Side-chain swaps in a minibinder against a CdiI immunity protein domain

The target was a CdiI immunity protein domain-containing protein from Bradymonadales.

Target sequence: MNSNTERPQSLLDRWADFIRDVARGYTFTIYDYENDLSIRDHLERMFVELNSDSVSALIQQRVEVLDDVYRRVTTFVESPPWKHSRDKSDLSWWWHRVPNKLVGDLAEDLKDL

Starting binder sequence: MEVEEISEEEALVARSAFRRIAERFGGDPNEYRNRRPYNPDYRLLRLEERDGRYFLIRYYEDDQ

Predicted starting complex, target first:
Amino acid sequence: MNSNTERPQSLLDRWADFIRDVARGYTFTIYDYENDLSIRDHLERMFVELNSDSVSALIQQRVEVLDDVYRRVTTFVESPPWKHSRDKSDLSWWWHRVPNKLVGDLAEDLKDL
Amino acid sequence: MEVEEISEEEALVARSAFRRIAERFGGDPNEYRNRRPYNPDYRLLRLEERDGRYFLIRYYEDDQ
């Protein structure tokens, strides 16, 4: 099922899993990172589309908790290395962050930038 | 499908990353197939060069 009816819980689980990887040391490539980071864009879009009728306070609270964790395991950068962020000055706050722990393929890819 | 023109410097990064993954798991060193089970955006990246210009091509789940 690839429709707009994808459950918010599934996207939240993916956001949580991504954050866990970042906290432990994200080892996949910069392209995987950018694609995983876009999960948060999808969540934002879903909340806008499903706002007051479909999104429970519990789901919104879970996003806030996860976002706090992401902010703790990353550091703000003015000029992030992500391709998505280079051409847009009004990118969402999560595109302006880089992992505190740099290992694996991501570390290697960022070294060449 | 989305086509992005990229710099030579960006192409070198993509080449290095795609080659490294192809050596580890097999496959075409000009491609990077999505290996994350929860990744919602693209399924395949291709790096192409034409007339000294470089392009990164993103294929999404619903692309042919």

All structures and binding outcomes here came from prediction, and none was measured.

The first round tested D41N, which was predicted to be neutral for binding. The binder's Asp41, in a loop, had only grazed the target's Asn35, Ser38 and His42. The uncharged amide of Asn41 settled against Asn35 and hydrogen-bonded to it, but this brought no clear gain, and the starting design remained the template.

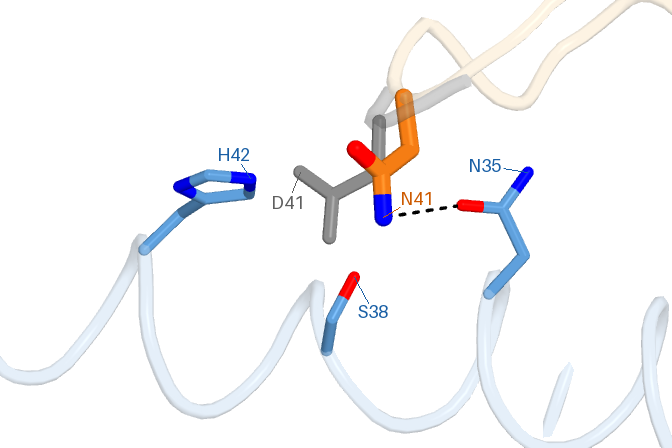
D41N beside target Asn35, Ser38 and His42, with the old side chain gray, the new one orange and the target's residues blue. Throughout, dashed lines are the polar contacts of just the one model drawn; some don't hold up in repeat predictions, and the text doesn't count them.

Carrying F18L, R36G and Y38D, the binder was expected to attach far less firmly. In the template, Phe18 of the helix lay against the target's Tyr31. The loop residue Arg36 formed salt bridges with target Asp21 and Asp36 and touched Phe28 and Asp32, while binder Tyr38 rested on target Arg14. The variant could not be placed reliably. It had given up aromatic surface and a positive charge facing an acidic patch, but no single swap could be blamed.

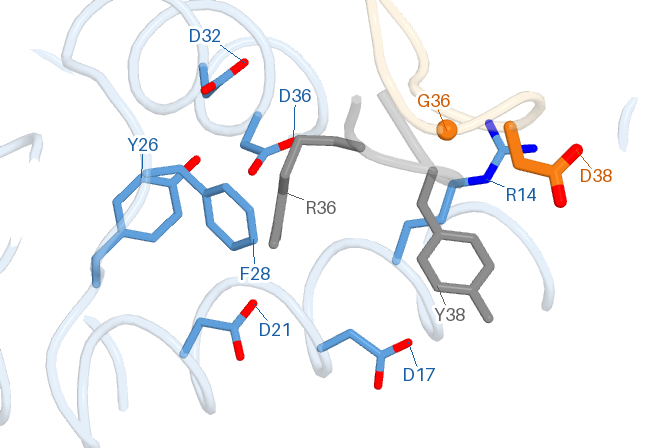
R36G and Y38D laid onto the earlier design's pose, near target Arg14, Asp21, Phe28, Asp32 and Asp36.

With A14M, predicted binding fell far below that of the template. The binder's Ala14, in the helix, had hydrogen-bonded through its backbone to target Tyr31, and with methionine no dependable complex emerged. A backbone bond requires a close approach, which the longer side chain probably obstructed.

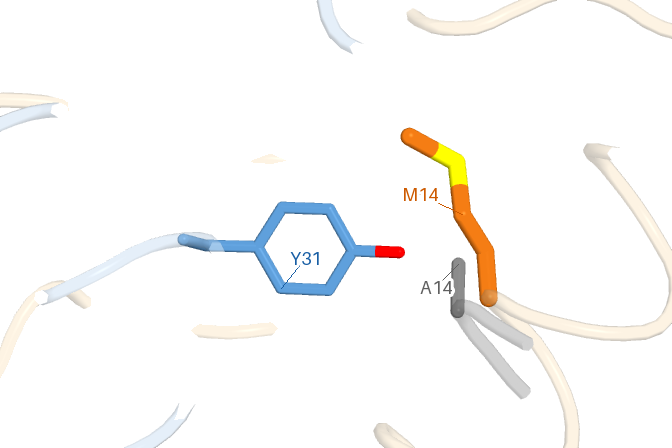
A14M beside target Tyr31.

Swapped into the template, R35A boosted predicted binding. The binder's Arg35, in a loop, had made no lasting contact. Ala35 lay against target Phe28 and formed a backbone hydrogen bond to Asp32, while binder Asn34 also bonded to Asp32 and binder Tyr32 reached target Tyr31. Removing a long, flexible side chain apparently let the loop sit closer. This variant became the template.

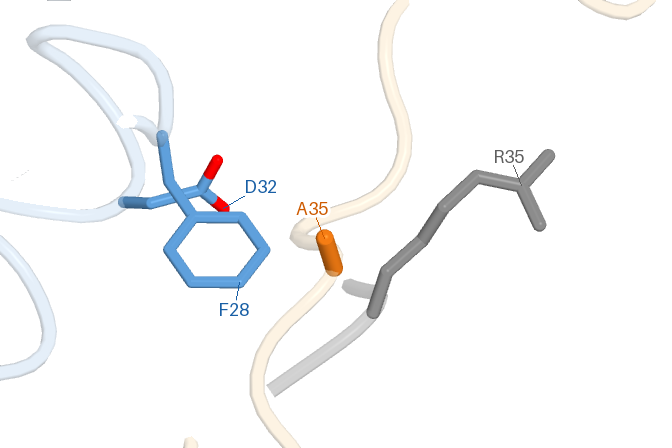
R35A beside target Phe28 and Asp32.

For binding to the target, E10Q was computed to be neutral. Glu10 in the binder's helix had formed a salt bridge with target Lys83, whereas Gln10 only brushed Lys83 and Tyr31. The ion pair seemed dispensable, as those exposed to water often are. The template was unchanged.

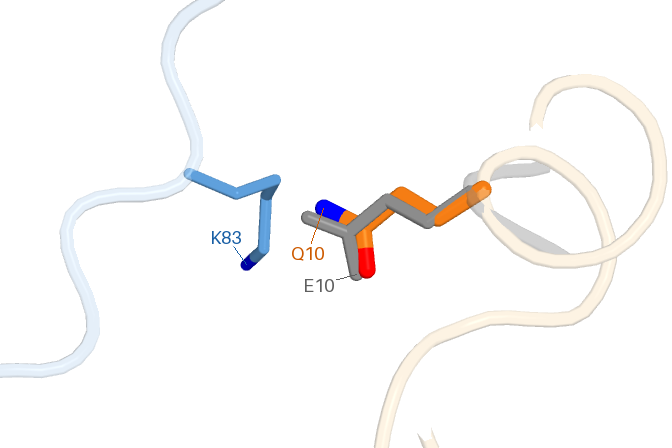
E10Q beside target Lys83.

A binder bearing E9W was predicted to hold the target much less firmly. Its helix residue Glu9 had scarcely reached target Leu113. Trp9 pressed against both Asp112 and Leu113, but binder Val13 lost its contact with Asp112, and binder Asn34 its hydrogen bond to Asp32. The bulky ring may have made its own contacts by nudging the rest of the binder out of position.

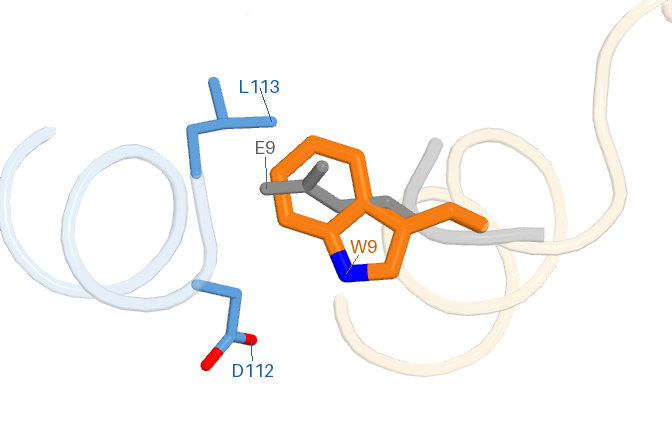
E9W beside target Asp112 and Leu113.

The next round introduced R58E, and the modelled binding was greatly weakened. Arg58, on the binder's fourth strand, had been only marginally in touch with target Lys83 and Ser85, yet the glutamate variant had no trustworthy placement. Such slight contacts did not explain the loss. The charge reversal might have disturbed the binder's fold or been unwelcome near a target rich in acidic residues.

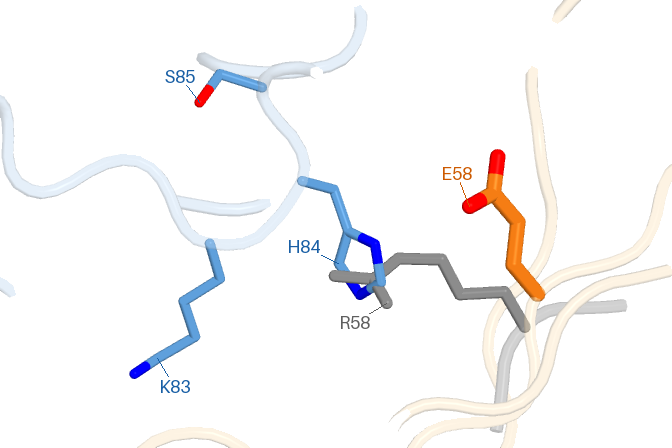
R58E near target Lys83, His84 and Ser85.

Introduced together, E10Q, Y38F and D41N improved predicted binding. In the binder's loop, Tyr38 had touched target Arg14 and Ile39, whereas Phe38 lay against Asn35, Ile39 and His42. Asn41 exchanged the aspartate's salt bridge with target Arg86 for hydrogen bonds to Asn35 and Ser38. Gln10 stayed against target Lys83 without the ion pair. Binder Arg36 and Tyr42 gained hydrogen bonds to target Asn35 and Glu34, respectively, while some contacts with Tyr31 and Asp32 lapsed.

E10Q and D41N had each been neutral alone, which pointed toward Y38F, although the swaps could have cooperated. All three joined R35A in the template.

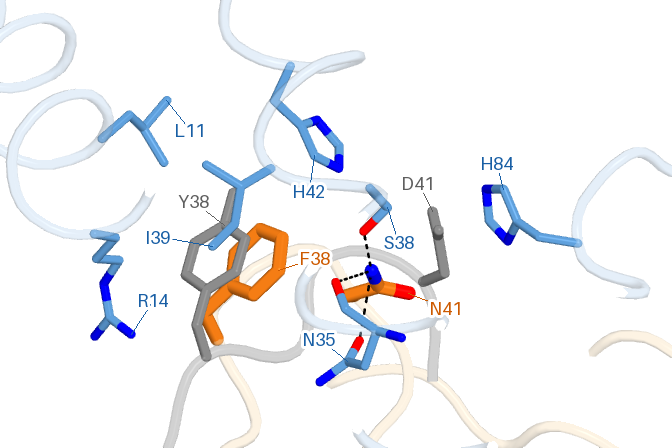
Y38F and D41N near target Arg14, Asn35, Ser38, Ile39 and His42.

For predicted binding, L45I was strongly detrimental. Leu45, on the binder's third strand, lay against target Tyr31, and so did Ile45. The surroundings shifted, however: binder Ala14 and Ala17 closed on Tyr31, while binder Tyr32 left target Thr29 and Ala35 lost both Phe28 and Asp32. Isoleucine branches nearer the backbone than leucine, and that difference in shape may have changed how the whole binder was seated.

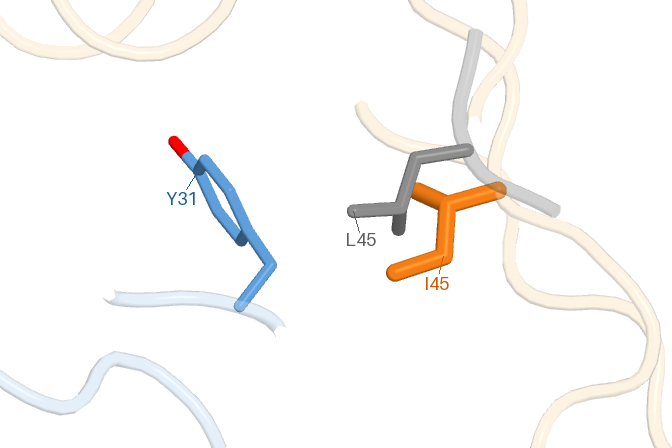
L45I beside target Tyr31.

With Y60D in place, the binder was expected to attach less firmly. Neither residue at this loop position kept a regular contact with the target, yet binder Arg36, Phe38 and Asn41 each lost an interaction with target Asn35. The effect appeared indirect, perhaps arising from lost support within the binder or from the added negative charge.

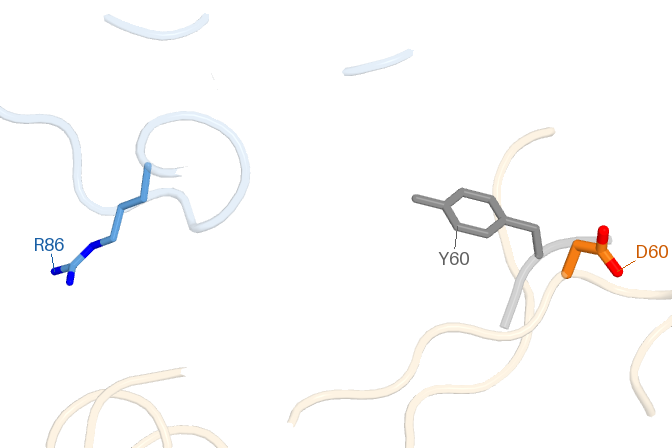
Y60D with target Arg86.

P40Y left the binding prediction about level with the template's. The binder's loop residue Pro40 had rested on target His42. Tyr40 spread across Glu6, Leu11, Arg14, Ser38, Ile39 and His42, hydrogen-bonding to Glu6 and, through the backbone, to Asn35 and His42. Meanwhile binder Ala35 lost target Phe28, and Arg36 and Phe38 lost interactions with Asn35. The gains and losses seemed to cancel, and the swap was not kept.

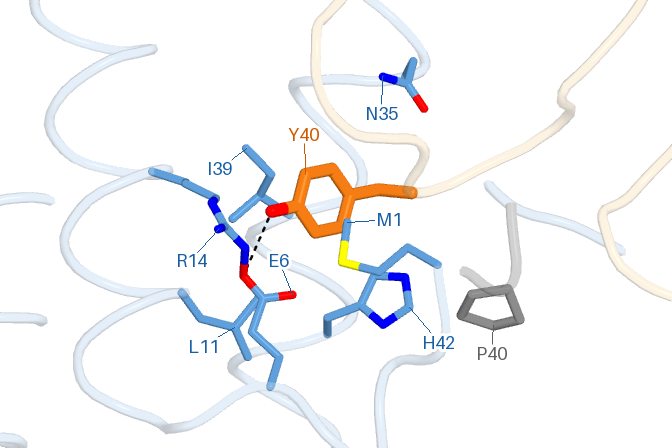
P40Y near target Glu6, Leu11, Arg14, Asn35, Ile39 and His42, with the old binder laid onto the new pose.

Placed in the template, N34I strengthened the modelled binding. The binder's Asn34 had by then only skimmed target Tyr31, Asp32 and Asn35. Ile34 fitted against Tyr31 and Asn35, and binder Phe38 reached target Leu11, although binder Tyr42 lost a hydrogen bond to the Tyr31 backbone and Asn41 lay less snugly on Asn35. A hydrophobic side chain probably covered the tyrosine better than a loosely engaged amide. The swap was carried forward.

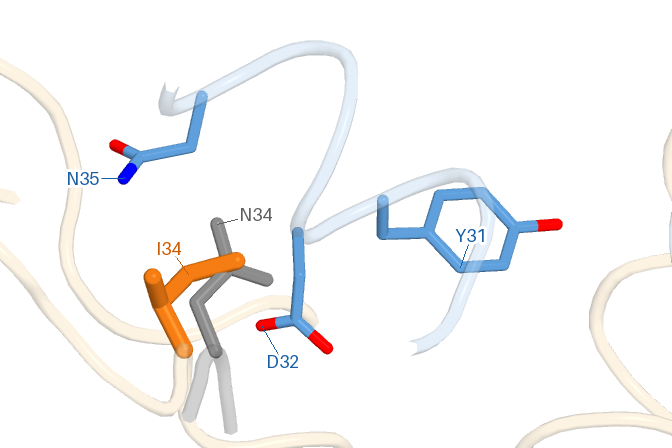
N34I beside target Tyr31, Asp32 and Asn35.

For binding to the target, I6L was predicted to be neutral. Neither side chain at this binder loop position engaged the target consistently. Binder Ala17 and Tyr32 picked up contacts with target Tyr31, and Tyr32 a hydrogen bond to Thr29, without evident benefit. The template kept its isoleucine.

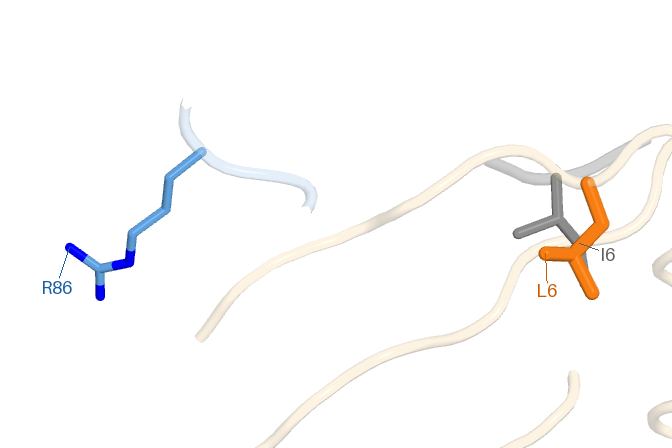
I6L with target Arg86.

Carrying E4K, I34N and F38T, the binder was predicted to attach far more weakly. On its first strand, Glu4 had lacked a stable contact, and Lys4 merely skirted the target from His84 to Asp87. The restored Asn34 gave up the isoleucine's hold on target Tyr31 and Asn35. Phe38 had nestled among target Leu11, Arg14, Asn35, Ser38, Ile39 and His42, but Thr38 hardly reached even Arg14. Backbone hydrogen bonds from binder Ala35 and Arg36 also disappeared. Losing hydrophobic bulk in the loop was a likely cause, though the swaps' shares could not be separated.

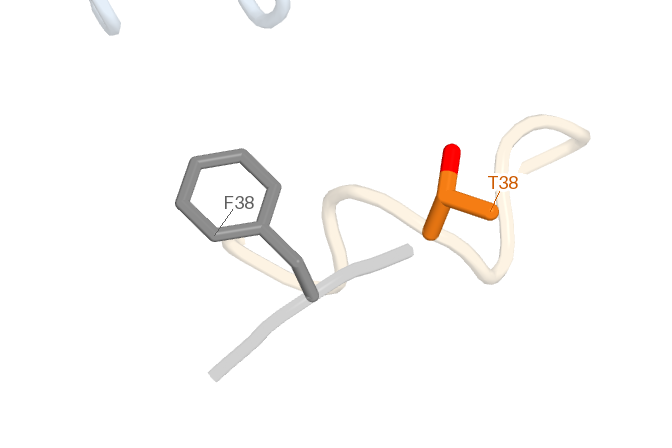
F38T with the old binder laid onto the new pose and no target residue close enough to be drawn.

After F38Y alone, predicted binding was weaker than the template's. Tyr38 replaced the phenylalanine's broad contacts with a backbone hydrogen bond involving target Arg14. Binder Asn39 gained hydrogen bonds to target Asn35 and Ser38, while Asn41 lost its bond to Asn35. The added hydroxyl presumably fitted poorly in the partly nonpolar site around target Leu11 and Ile39. This reversal isolated the value of Phe38, which was retained.

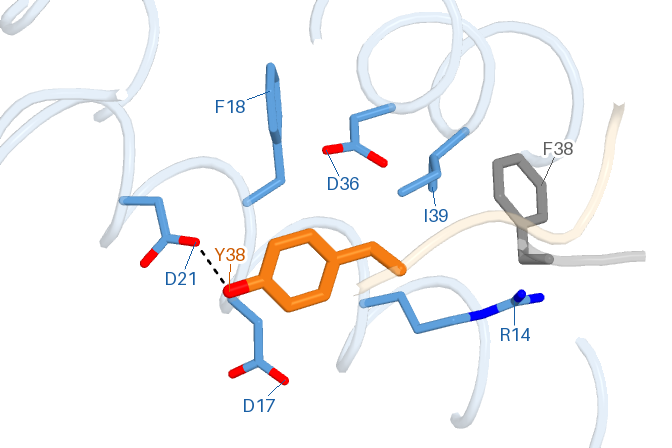
F38Y near target Arg14, Asp17, Phe18, Asp21, Asp36 and Ile39, with the old binder laid onto the new pose.

Swapped into the template, Y32V did not appreciably alter predicted binding. Tyr32, on the binder's second strand, had lain against target Thr29 and Asp32 and hydrogen-bonded to the latter. Val32 kept none of this, while binder Val13, Phe38 and Tyr42 gained contacts with target Asp109, Glu6 and Asn35, respectively. Either these compensated or the tyrosine had contributed little. The swap was not adopted.

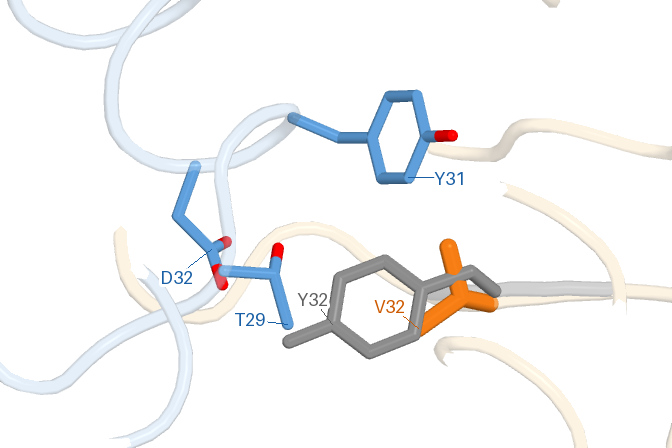
Y32V near target Thr29, Tyr31 and Asp32.

The best design was the template bearing E10Q, N34I, R35A, Y38F and D41N. It was predicted to bind far better than the starting design, with a confidently modelled interface.

Final binder sequence: MEVEEISEEQALVARSAFRRIAERFGGDPNEYRIARPFNPNYRLLRLEERDGRYFLIRYYEDDQ

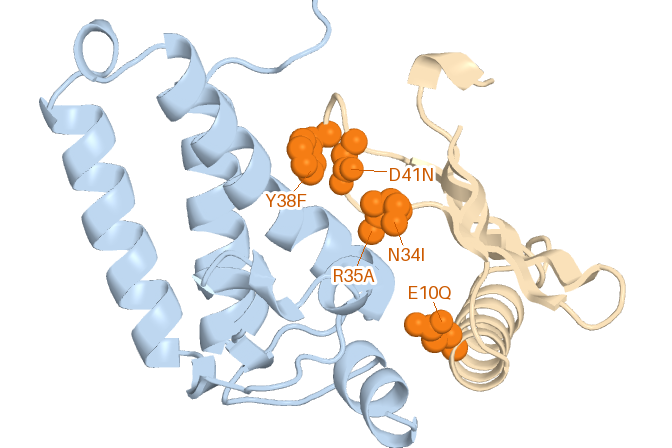
The final complex, with the target pale blue, the binder pale orange and the side chains that differ from the start as orange spheres.

Against this target, the predictions favored a close fit around its Tyr31, supplied by the binder's small Ala14 and hydrophobic Phe18, Ile34 and Leu45. They also favored alanine at binder position 35, beside target Phe28 and Asp32, and phenylalanine at 38, against the surface formed by target Leu11, Arg14, Ile39 and His42. Binder Arg36 paired with target Asp21 and Asp36, Arg20 with Asp105 and Asp109, and Arg24 with Asp105. Positive charge suited these acidic patches, although none of these arginines was tested alone. Binder positions 6, 10, 32, 40 and 41 tolerated the swaps tried.

The predictions disfavored methionine at binder position 14, tryptophan at 9, isoleucine at 45 and a ring hydroxyl at 38, as well as acidic replacements for Arg58 and Tyr60, despite their marginal or absent contacts. New contacts tended to help when the binder's loop kept its seat on target Phe28 through Asn35, and gave no predicted benefit when they came at its expense.